# Mutating a minibinder against an Arthrobacter Hpt domain protein

The starting design was an 82-residue minibinder that laid its third and fourth helices against a helical face of the target, an Hpt domain-containing protein from an Arthrobacter species.

Target sequence: MTVASAENRRFVDAAVLQAFENEIGDPVIAREFVRDFVGVWADRYEKLATAVARRDRAAALDAVLSIKITSLMLGAALLAELASDLEDLIRQSDMDGAIAGMPHLLLCGNQTVEVLRNEQL

Starting binder sequence: MSDEERERILEELEELEERFEEGGFDDDDRERLYDIFKEIGKDNPPLRDFFEKWFGRDFDESEYPAVMRAMIRLFRLELKRR

Co-folded model of the target and the binder:
């Protein structure tokens, strides 16, 4: 699998992440939040996947918003975009569409964490 | 803040987070959580400003739990760092 340097930047928006780090004002805390994001990704994905598979709209909405909001905070731009797309499907009760979108979300999230792990940690 | 005080606040945050996730989180709980965030933020003004920026926004009511969860996690990290 080959991802161009421009594609890595699609996963993490360096300007947003820098703004987050500046806003936190403490590089140790900012790094630990990124480490926490990386560390909880698997659990966040699994909560969403379980809720979507059960067709539990309320649980799925809650889980996808946790992914979207934290992704927006630290600049995981593509992951936030995919989470927003899934959020829309879930709000429309299009759970088949949400199920279909889960593999792409997983791939994106895994790549996002890998970029963060290699470049920020 | 003393190590004992830090541990008490960490336990309180955990209890508030549990009520937030399970239901029963009321206006008193929200005010208490905000007071905890302000207390932790006294020694980190940029983090206080970040919290106030996000907390003071008009976010969609459905987004509120996700924002609060992220803030609880961020402030727990700050408290544990000390």
């Amino acid at each position: 699998m080959t991802v161009a340097s421009a594609e890595n930047r699609r996963f993490v928006d360096a300007a947003v992440l820098q703004a987050f780090e500046n806003e936190i004002g403490d590089p140790v805390i900012a790094r630990e939040f990124v480490r926490d994001f990386v560390g909880v990704w698997a659990d966040r994905y699994e909560k969403l996947a379980t809720a979507v598979a059960r067709r539990d709209r309320a649980a799925a909405l809650d889980a996808v918003l946790s992914i979207k909001i934290t992704s927006l905070m630290l600049g995981a731009a593509l992951l936030a975009e995919l989470a927003s797309d899934l959020e829309d499907l879930i709000r429309q009760s299009d759970m088949d569409g949400a199920i279909a979108g889960m593999p792409h979300l997983l791939l994106c999230g895994n790549q996002t964490v890998e970029v963060l792990r290699n470049e920020q940690l | 803040m003393s190590d004992e005080e830090r541990e008490r606040i960490l336990e309180e945050l955990e209890e508030l987070e549990e009520r937030f996730e399970e239901g029963g989180f009321d206006d008193d709980d929200r005010e208490r959580l905000y007071d905890i965030f302000k207390e932790i933020g006294k020694d980190n003004p940029p983090l206080r400003d970040f919290f106030e920026k996000w907390f003071g926004r008009d976010f969609d009511e459905s987004e509120y739990p996700a924002v609060m969860r992220a803030m609880i996690r961020l402030f727990r990290l700050e408290l544990k760092r000390r």

On binder helix 3, F50 rested on target F20, E23 and I24, and W54 on target M73. Helix 4 covered a hydrophobic stretch including target L65, I69, F33 and I29, with salt bridges from binder E63, R69, R73 and R81 to target K68, D62, D36 and D26, respectively.

All structures and binding changes here were computed, not measured. Each round mutated the current lead, the best design up to that point, and was compared with it. Residues belong to the binder unless marked as the target's.

1. The predicted binding outlook for S62A was positive. On helix 4, serine had hydrogen-bonded to target R91, whereas alanine settled against target L61, suggesting that a small nonpolar group suited this spot better. Further along, A70 and R73 gained contact with target F33, and R73 no longer sat near the like-charged target R44. The variant became the current lead.

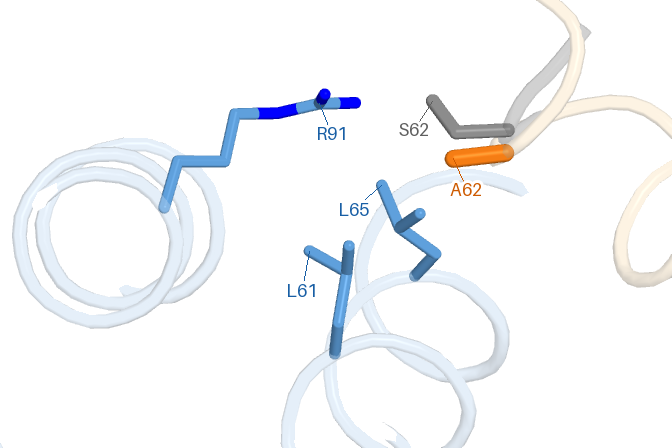
S62A beside target L61, L65 and R91, with the old side chain in gray, the new one in orange and target residues in blue. In every panel, a dashed line is a polar contact in that particular model; the text follows the consensus of the predictions, so the two can differ.

2. Carrying F50R, the modelled complex appeared far less stable than the current lead. The helix 3 phenylalanine had nestled among target F20, E23, I24 and M73. Arginine kept target F20 and formed a salt bridge with target E23, but lost target I24 and M73. The charge pair probably could not replace a ring covering this largely hydrophobic patch. F50 stayed.

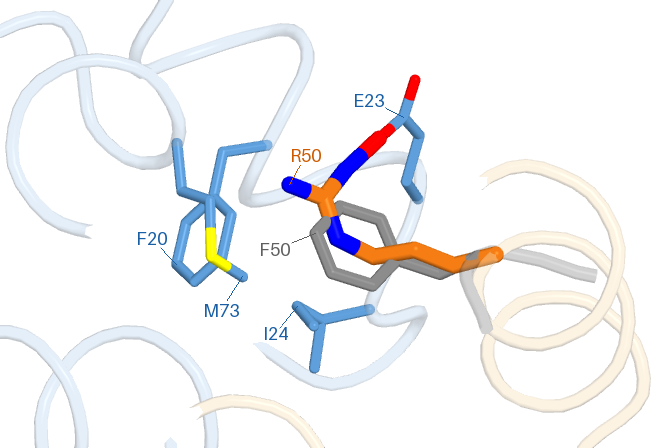
F50R with target F20, E23, I24 and M73.

3. When the binder took on R73V and R81N, its engagement with the target was predicted to be enhanced. Both sites lay on helix 4. V73 gave up the salt bridge to target D36 but lay against that residue and target F33. N81 lost the bridge to target D26 and kept target I29, while W54 gained target I69. Those bridges seemed dispensable, though neither mutation could be credited alone. Both joined the current lead.

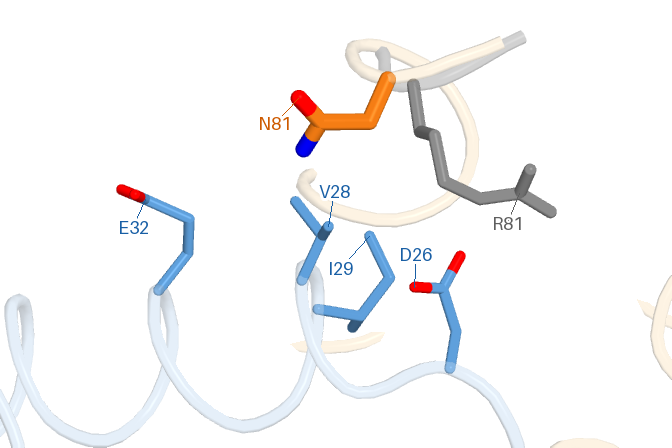
R81N with target D26, V28, I29 and E32.

4. For E5L with E63I, the computed outlook was strongly negative. E5, on helix 1, had made no lasting contact with the target. E63, on helix 4, had leaned on target L65 and paired with target K68, despite the nearby negative charge of target E87. The variant could not be placed reliably on the target, so its contacts were unknown, but E63I was the likelier cause. Neither mutation was kept.

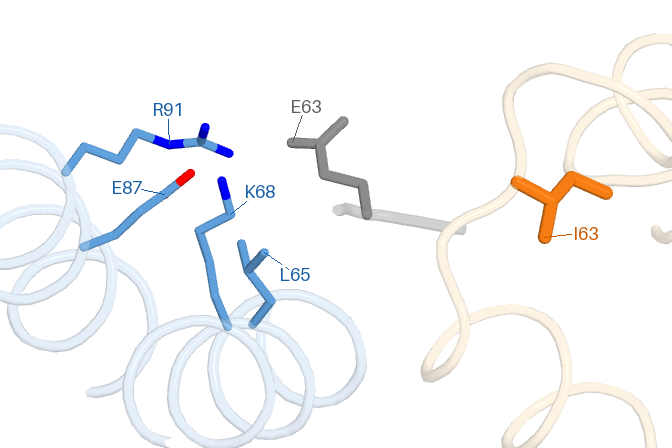
E63I, with the variant laid onto the earlier design's pose, near target L65, K68, E87 and R91.

5. With K53H, V73I and E78Y, the predicted complex looked less stable than the current lead. On helix 3, histidine only grazed target E23, where lysine had formed a salt bridge. I73 kept valine's partners, and Y78 removed a like-charge pairing with target D26 but hardly reached target I29. E21 gained a bridge to target K47 and F59 met target I69, yet P46, F50 and W54 all lost some packing. A looser helix 3 may have explained the decline. The set was dropped.

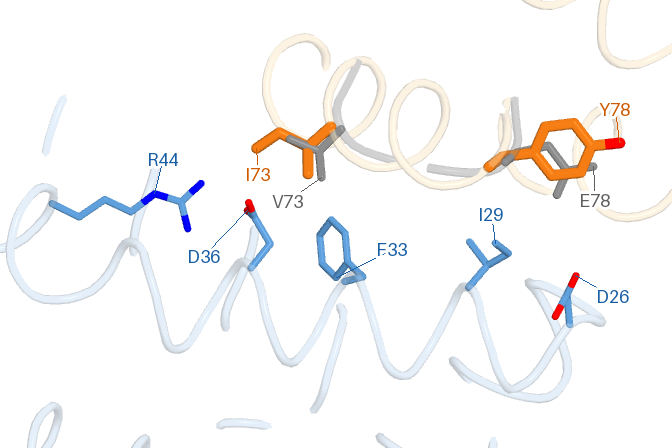
V73I and E78Y with target D26, I29, F33, D36 and R44.

6. With E63I alone, engagement was expected to be severely impaired. No dependable binding arrangement emerged, so this mutation was enough to reproduce the result of round 4. Isoleucine could in principle pack against target L65, but it could not pair with target K68. That salt bridge apparently mattered more than any repulsion from target E87. E63 stayed.

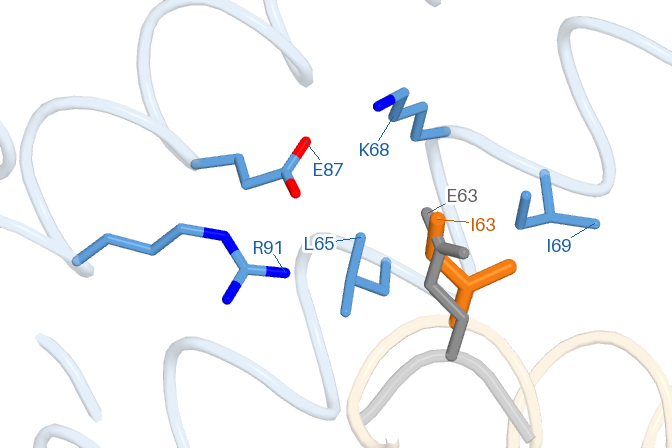
E63I with target L65, K68, I69, E87 and R91.

7. The modelled outlook for D60R, A66Y and L77F was strongly negative. Loop residue D60 had paired with target R91. On helix 4, A66 had fitted against target L65 and I69, and L77 against target I29, E32 and F33. The variant's position on the target was uncertain. Arginine may have repelled target R91, or either ring may have crowded the interface, but these effects could not be separated. None was carried forward.

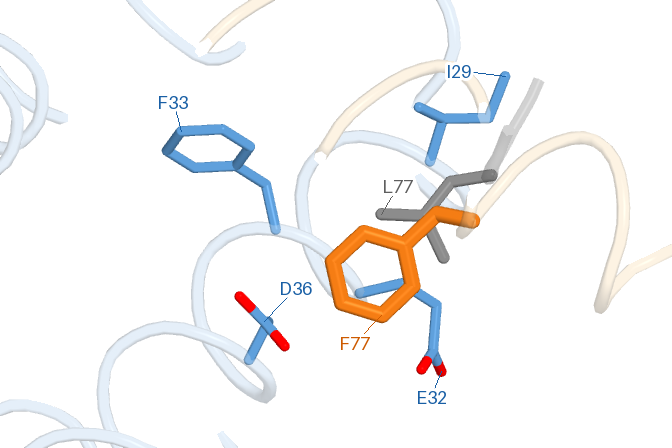
L77F with target I29, E32, F33 and D36.

8. Bearing L47R, W54V and E63Q, the computed complex appeared much less stable than the current lead. On helix 3, L47 had brushed target E23 and I24, and W54 had covered target I69 and M73. The variant had no trustworthy placement to compare. Valine would offer less surface than tryptophan, and glutamine would keep the shape of E63 without its charge for target K68. Either could have contributed, as could arginine near target I24. All were discarded.

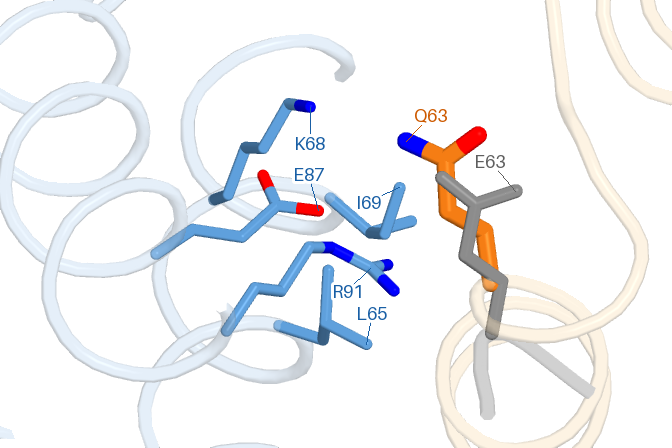
E63Q with target L65, K68, I69, E87 and R91.

9. When the binder took on E63R, A70D and E78L, its predicted engagement was greatly impaired. R63 lost the bridge to target K68 and found no steady partner. On helix 4, A70 had sat against target F33 and M73; aspartate instead made a salt bridge to target R44, hydrogen-bonded to target S66 and touched target T70. L78 met target I24. The binder shifted, gaining packing on target L61, L72 and M73 but breaking the bridge from D60 to target R91. The new contacts apparently did not repay the old, and the current lead stood.

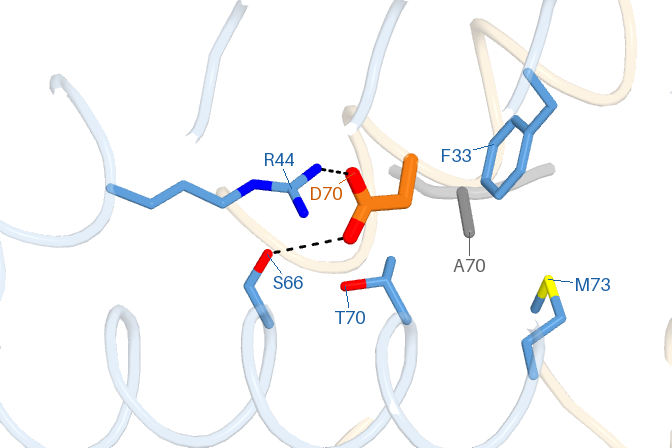
A70D with target F33, R44, S66, T70 and M73.

10. For D3E, F55L and P65R, the predicted outlook was positive. Positions 3, on helix 1, and 55, on helix 3, had no steady target contact before or after. On helix 4, proline had scarcely reached target D62, whereas arginine formed a salt bridge with it. W54 gained target L72 and F59 gained target I69, while V67 and L77 lost some packing and E78 no longer sat near target D26. The new bridge was a plausible cause, though it was not tested alone. All three mutations entered the current lead.

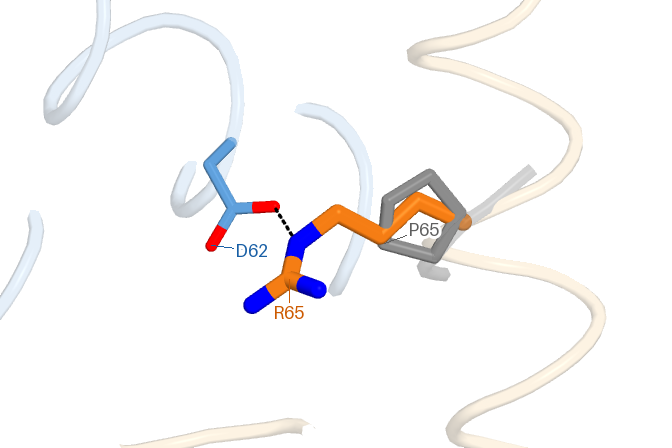
P65R with target D62.

11. Carrying R57I and V67I, the modelled complex appeared about as stable as the current lead. Loop position 57 had no steady target partner either way. On helix 4, valine had skimmed target I69, and isoleucine added only a glancing touch on target M73, while F59 lost target I69. The larger side chain seemed to add little useful packing. Neither mutation was adopted.

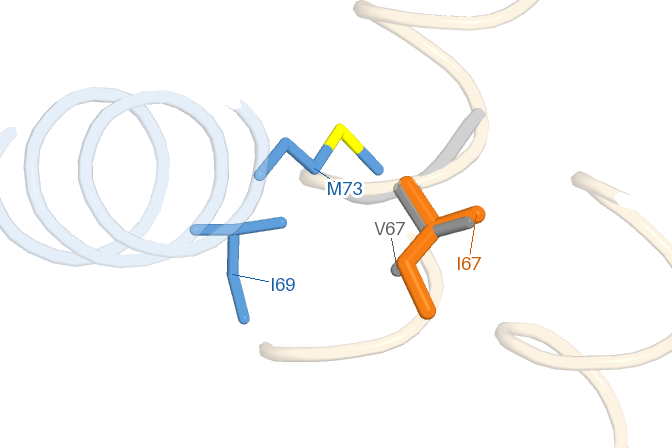
V67I with target I69 and M73.

12. With E21D, engagement was predicted to be preserved. The helix 1 glutamate had formed a salt bridge with target K47, which the shorter aspartate only just reached. That bridge therefore probably contributed little. The current lead kept E21.

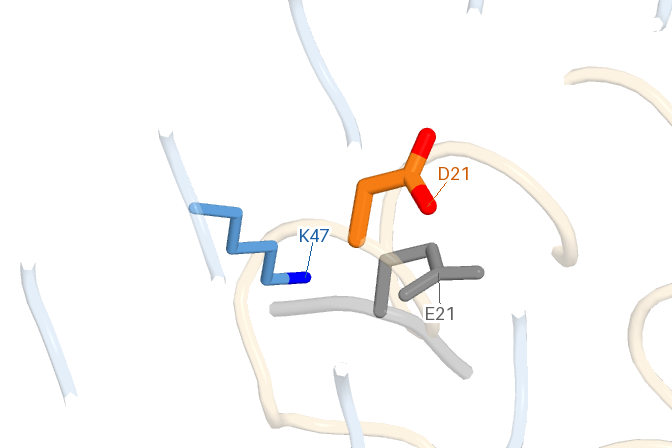
E21D with target K47.

13. The computed outlook for A62D, A66G and L77F was strongly negative. The new aspartate lay against target L61 and L65, placing a charge on nonpolar surface. Glycine turned the packing of A66 on target L65 and I69 into faint contact, and may also have loosened helix 4. F77 kept target E32 and F33 and added target D36. The first two mutations offered the readier explanations, but none was isolated, and none was kept.

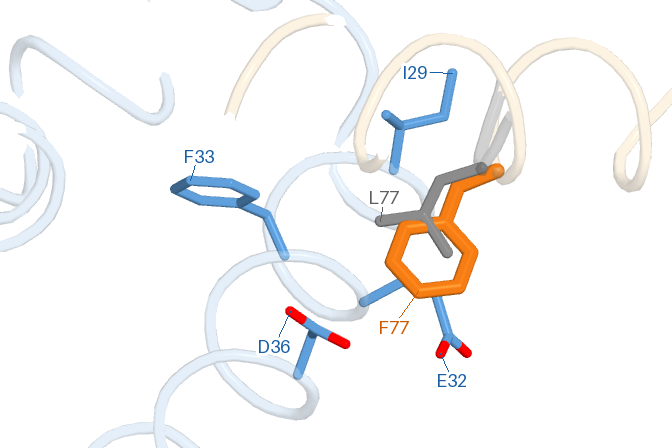
L77F with target I29, E32, F33 and D36.

14. Bearing P46N, the predicted complex looked about as stable as the current lead. The helix 3 proline had lightly touched target E23 and I24. Asparagine sat more closely against target I24 without evident benefit, suggesting a tolerant position at the rim of the interface. P46 stayed.

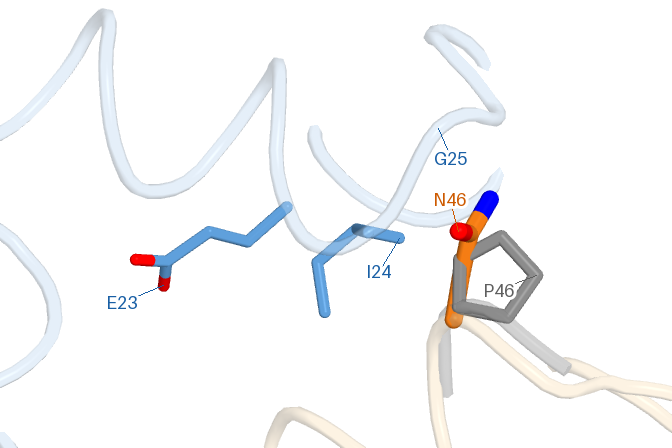
P46N with target E23, I24 and G25.

15. When the binder took on V67S, A70V and V73S, its engagement was expected to be severely impaired. S67, like valine, only grazed target I69. V70 kept target F33 and M73 and added target T70, while S73 lost target D36 and most of its contact with target F33. W54 came away from target L72, and F59 and A66 from target I69. Extra bulk at 70 may have propped the helices apart, or the serines may have removed needed hydrophobic surface. The set was dropped.

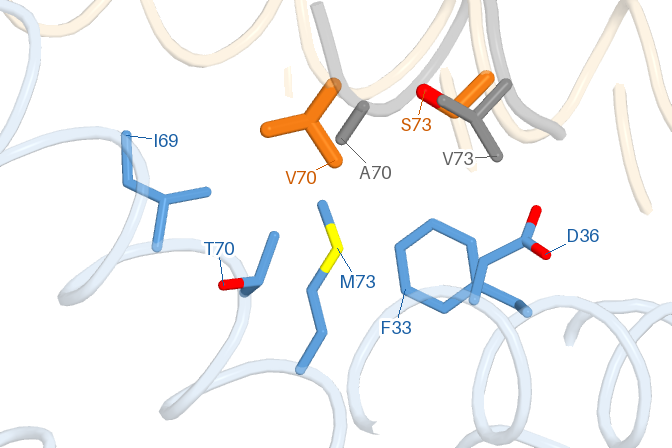
A70V and V73S with target F33, D36, I69, T70 and M73.

16. The modelled binding outlook for L77Q was neutral. Leucine had rested on target E32 and F33, whereas glutamine lay against target I29 and E32. R65 added packing on target D62, and E78 again approached the like-charged target D26. Position 77 seemed exposed enough to accept a polar side chain. The current lead kept L77.

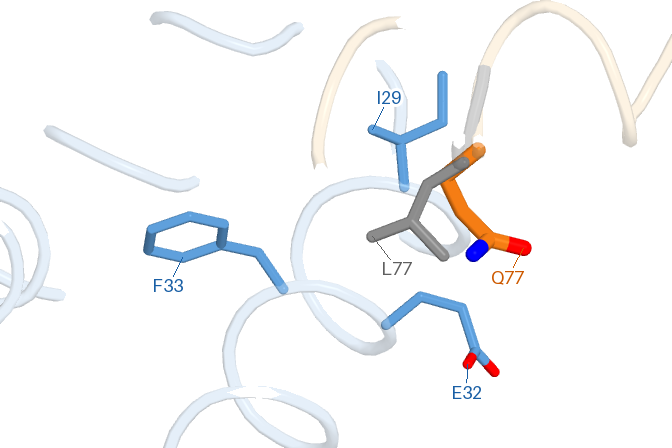
L77Q with target I29, E32 and F33.

17. Carrying N44S, A66L and L74R, the computed complex appeared far less stable than the current lead. Loop residue N44 had made only slight contact with target I24 and I29. On helix 4, A66 had sat against target L65 and I69, and L74 against target I24 and F33. The variant could not be positioned with confidence, so crowding at 66 and a buried charge at 74 remained conjectures. None of the mutations was retained.

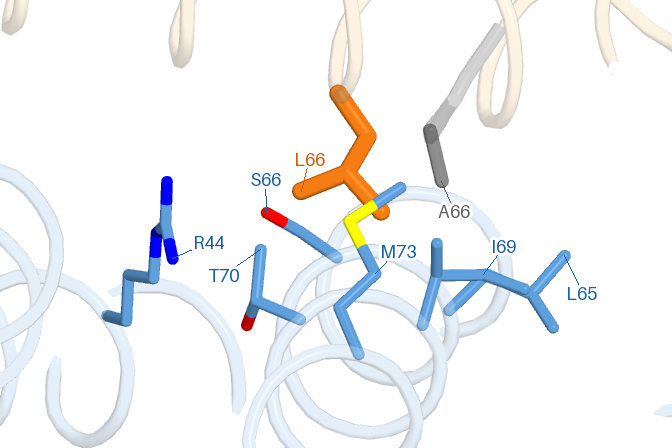
A66L, with the variant laid onto the earlier design's pose, near target R44, L65, S66, I69, T70 and M73.

The best design overall came from round 10 and carried D3E, F55L, S62A, P65R, R73V and R81N. It was predicted to bind far better than the starting design, and its interface was modelled with confidence.

Final binder sequence: MSEEERERILEELEELEERFEEGGFDDDDRERLYDIFKEIGKDNPPLRDFFEKWLGRDFDEAEYRAVMRAMIVLFRLELKNR

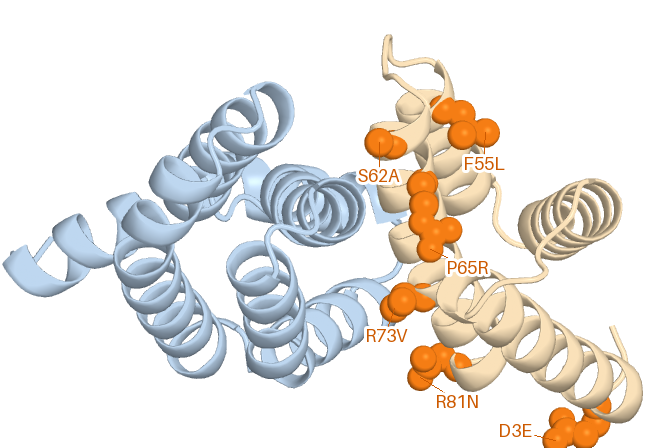
The final complex, with the target in pale blue, the binder in pale orange and side chains that differ from the start as orange spheres.

Against this target, the predictions favored a hydrophobic center flanked by matched charges. Helix 3 supplied aromatic rings, with F50 on target F20, I24 and M73, and W54 on target L72 and M73. Helix 4 fared best with small alanines at 62, 66 and 70, facing target L61, L65, I69, F33 and M73, and with nonpolar V73 and L74 around target F33. Among the charges, glutamate at 63 opposite target K68 had the clearest support. The favored design also paired K53 with target E23, D60 with target R91, and R65 and R69 with target D62. Positions 21, 46 and 77 tolerated the single mutations tried.

The predictions most clearly disfavored replacing the ring at 50 with arginine or removing the negative charge at 63. They also argued against bulk, charge or glycine at the alanine positions, a smaller side chain at 54, serine at 73 and arginine at 74, although those warnings came only from combined mutations.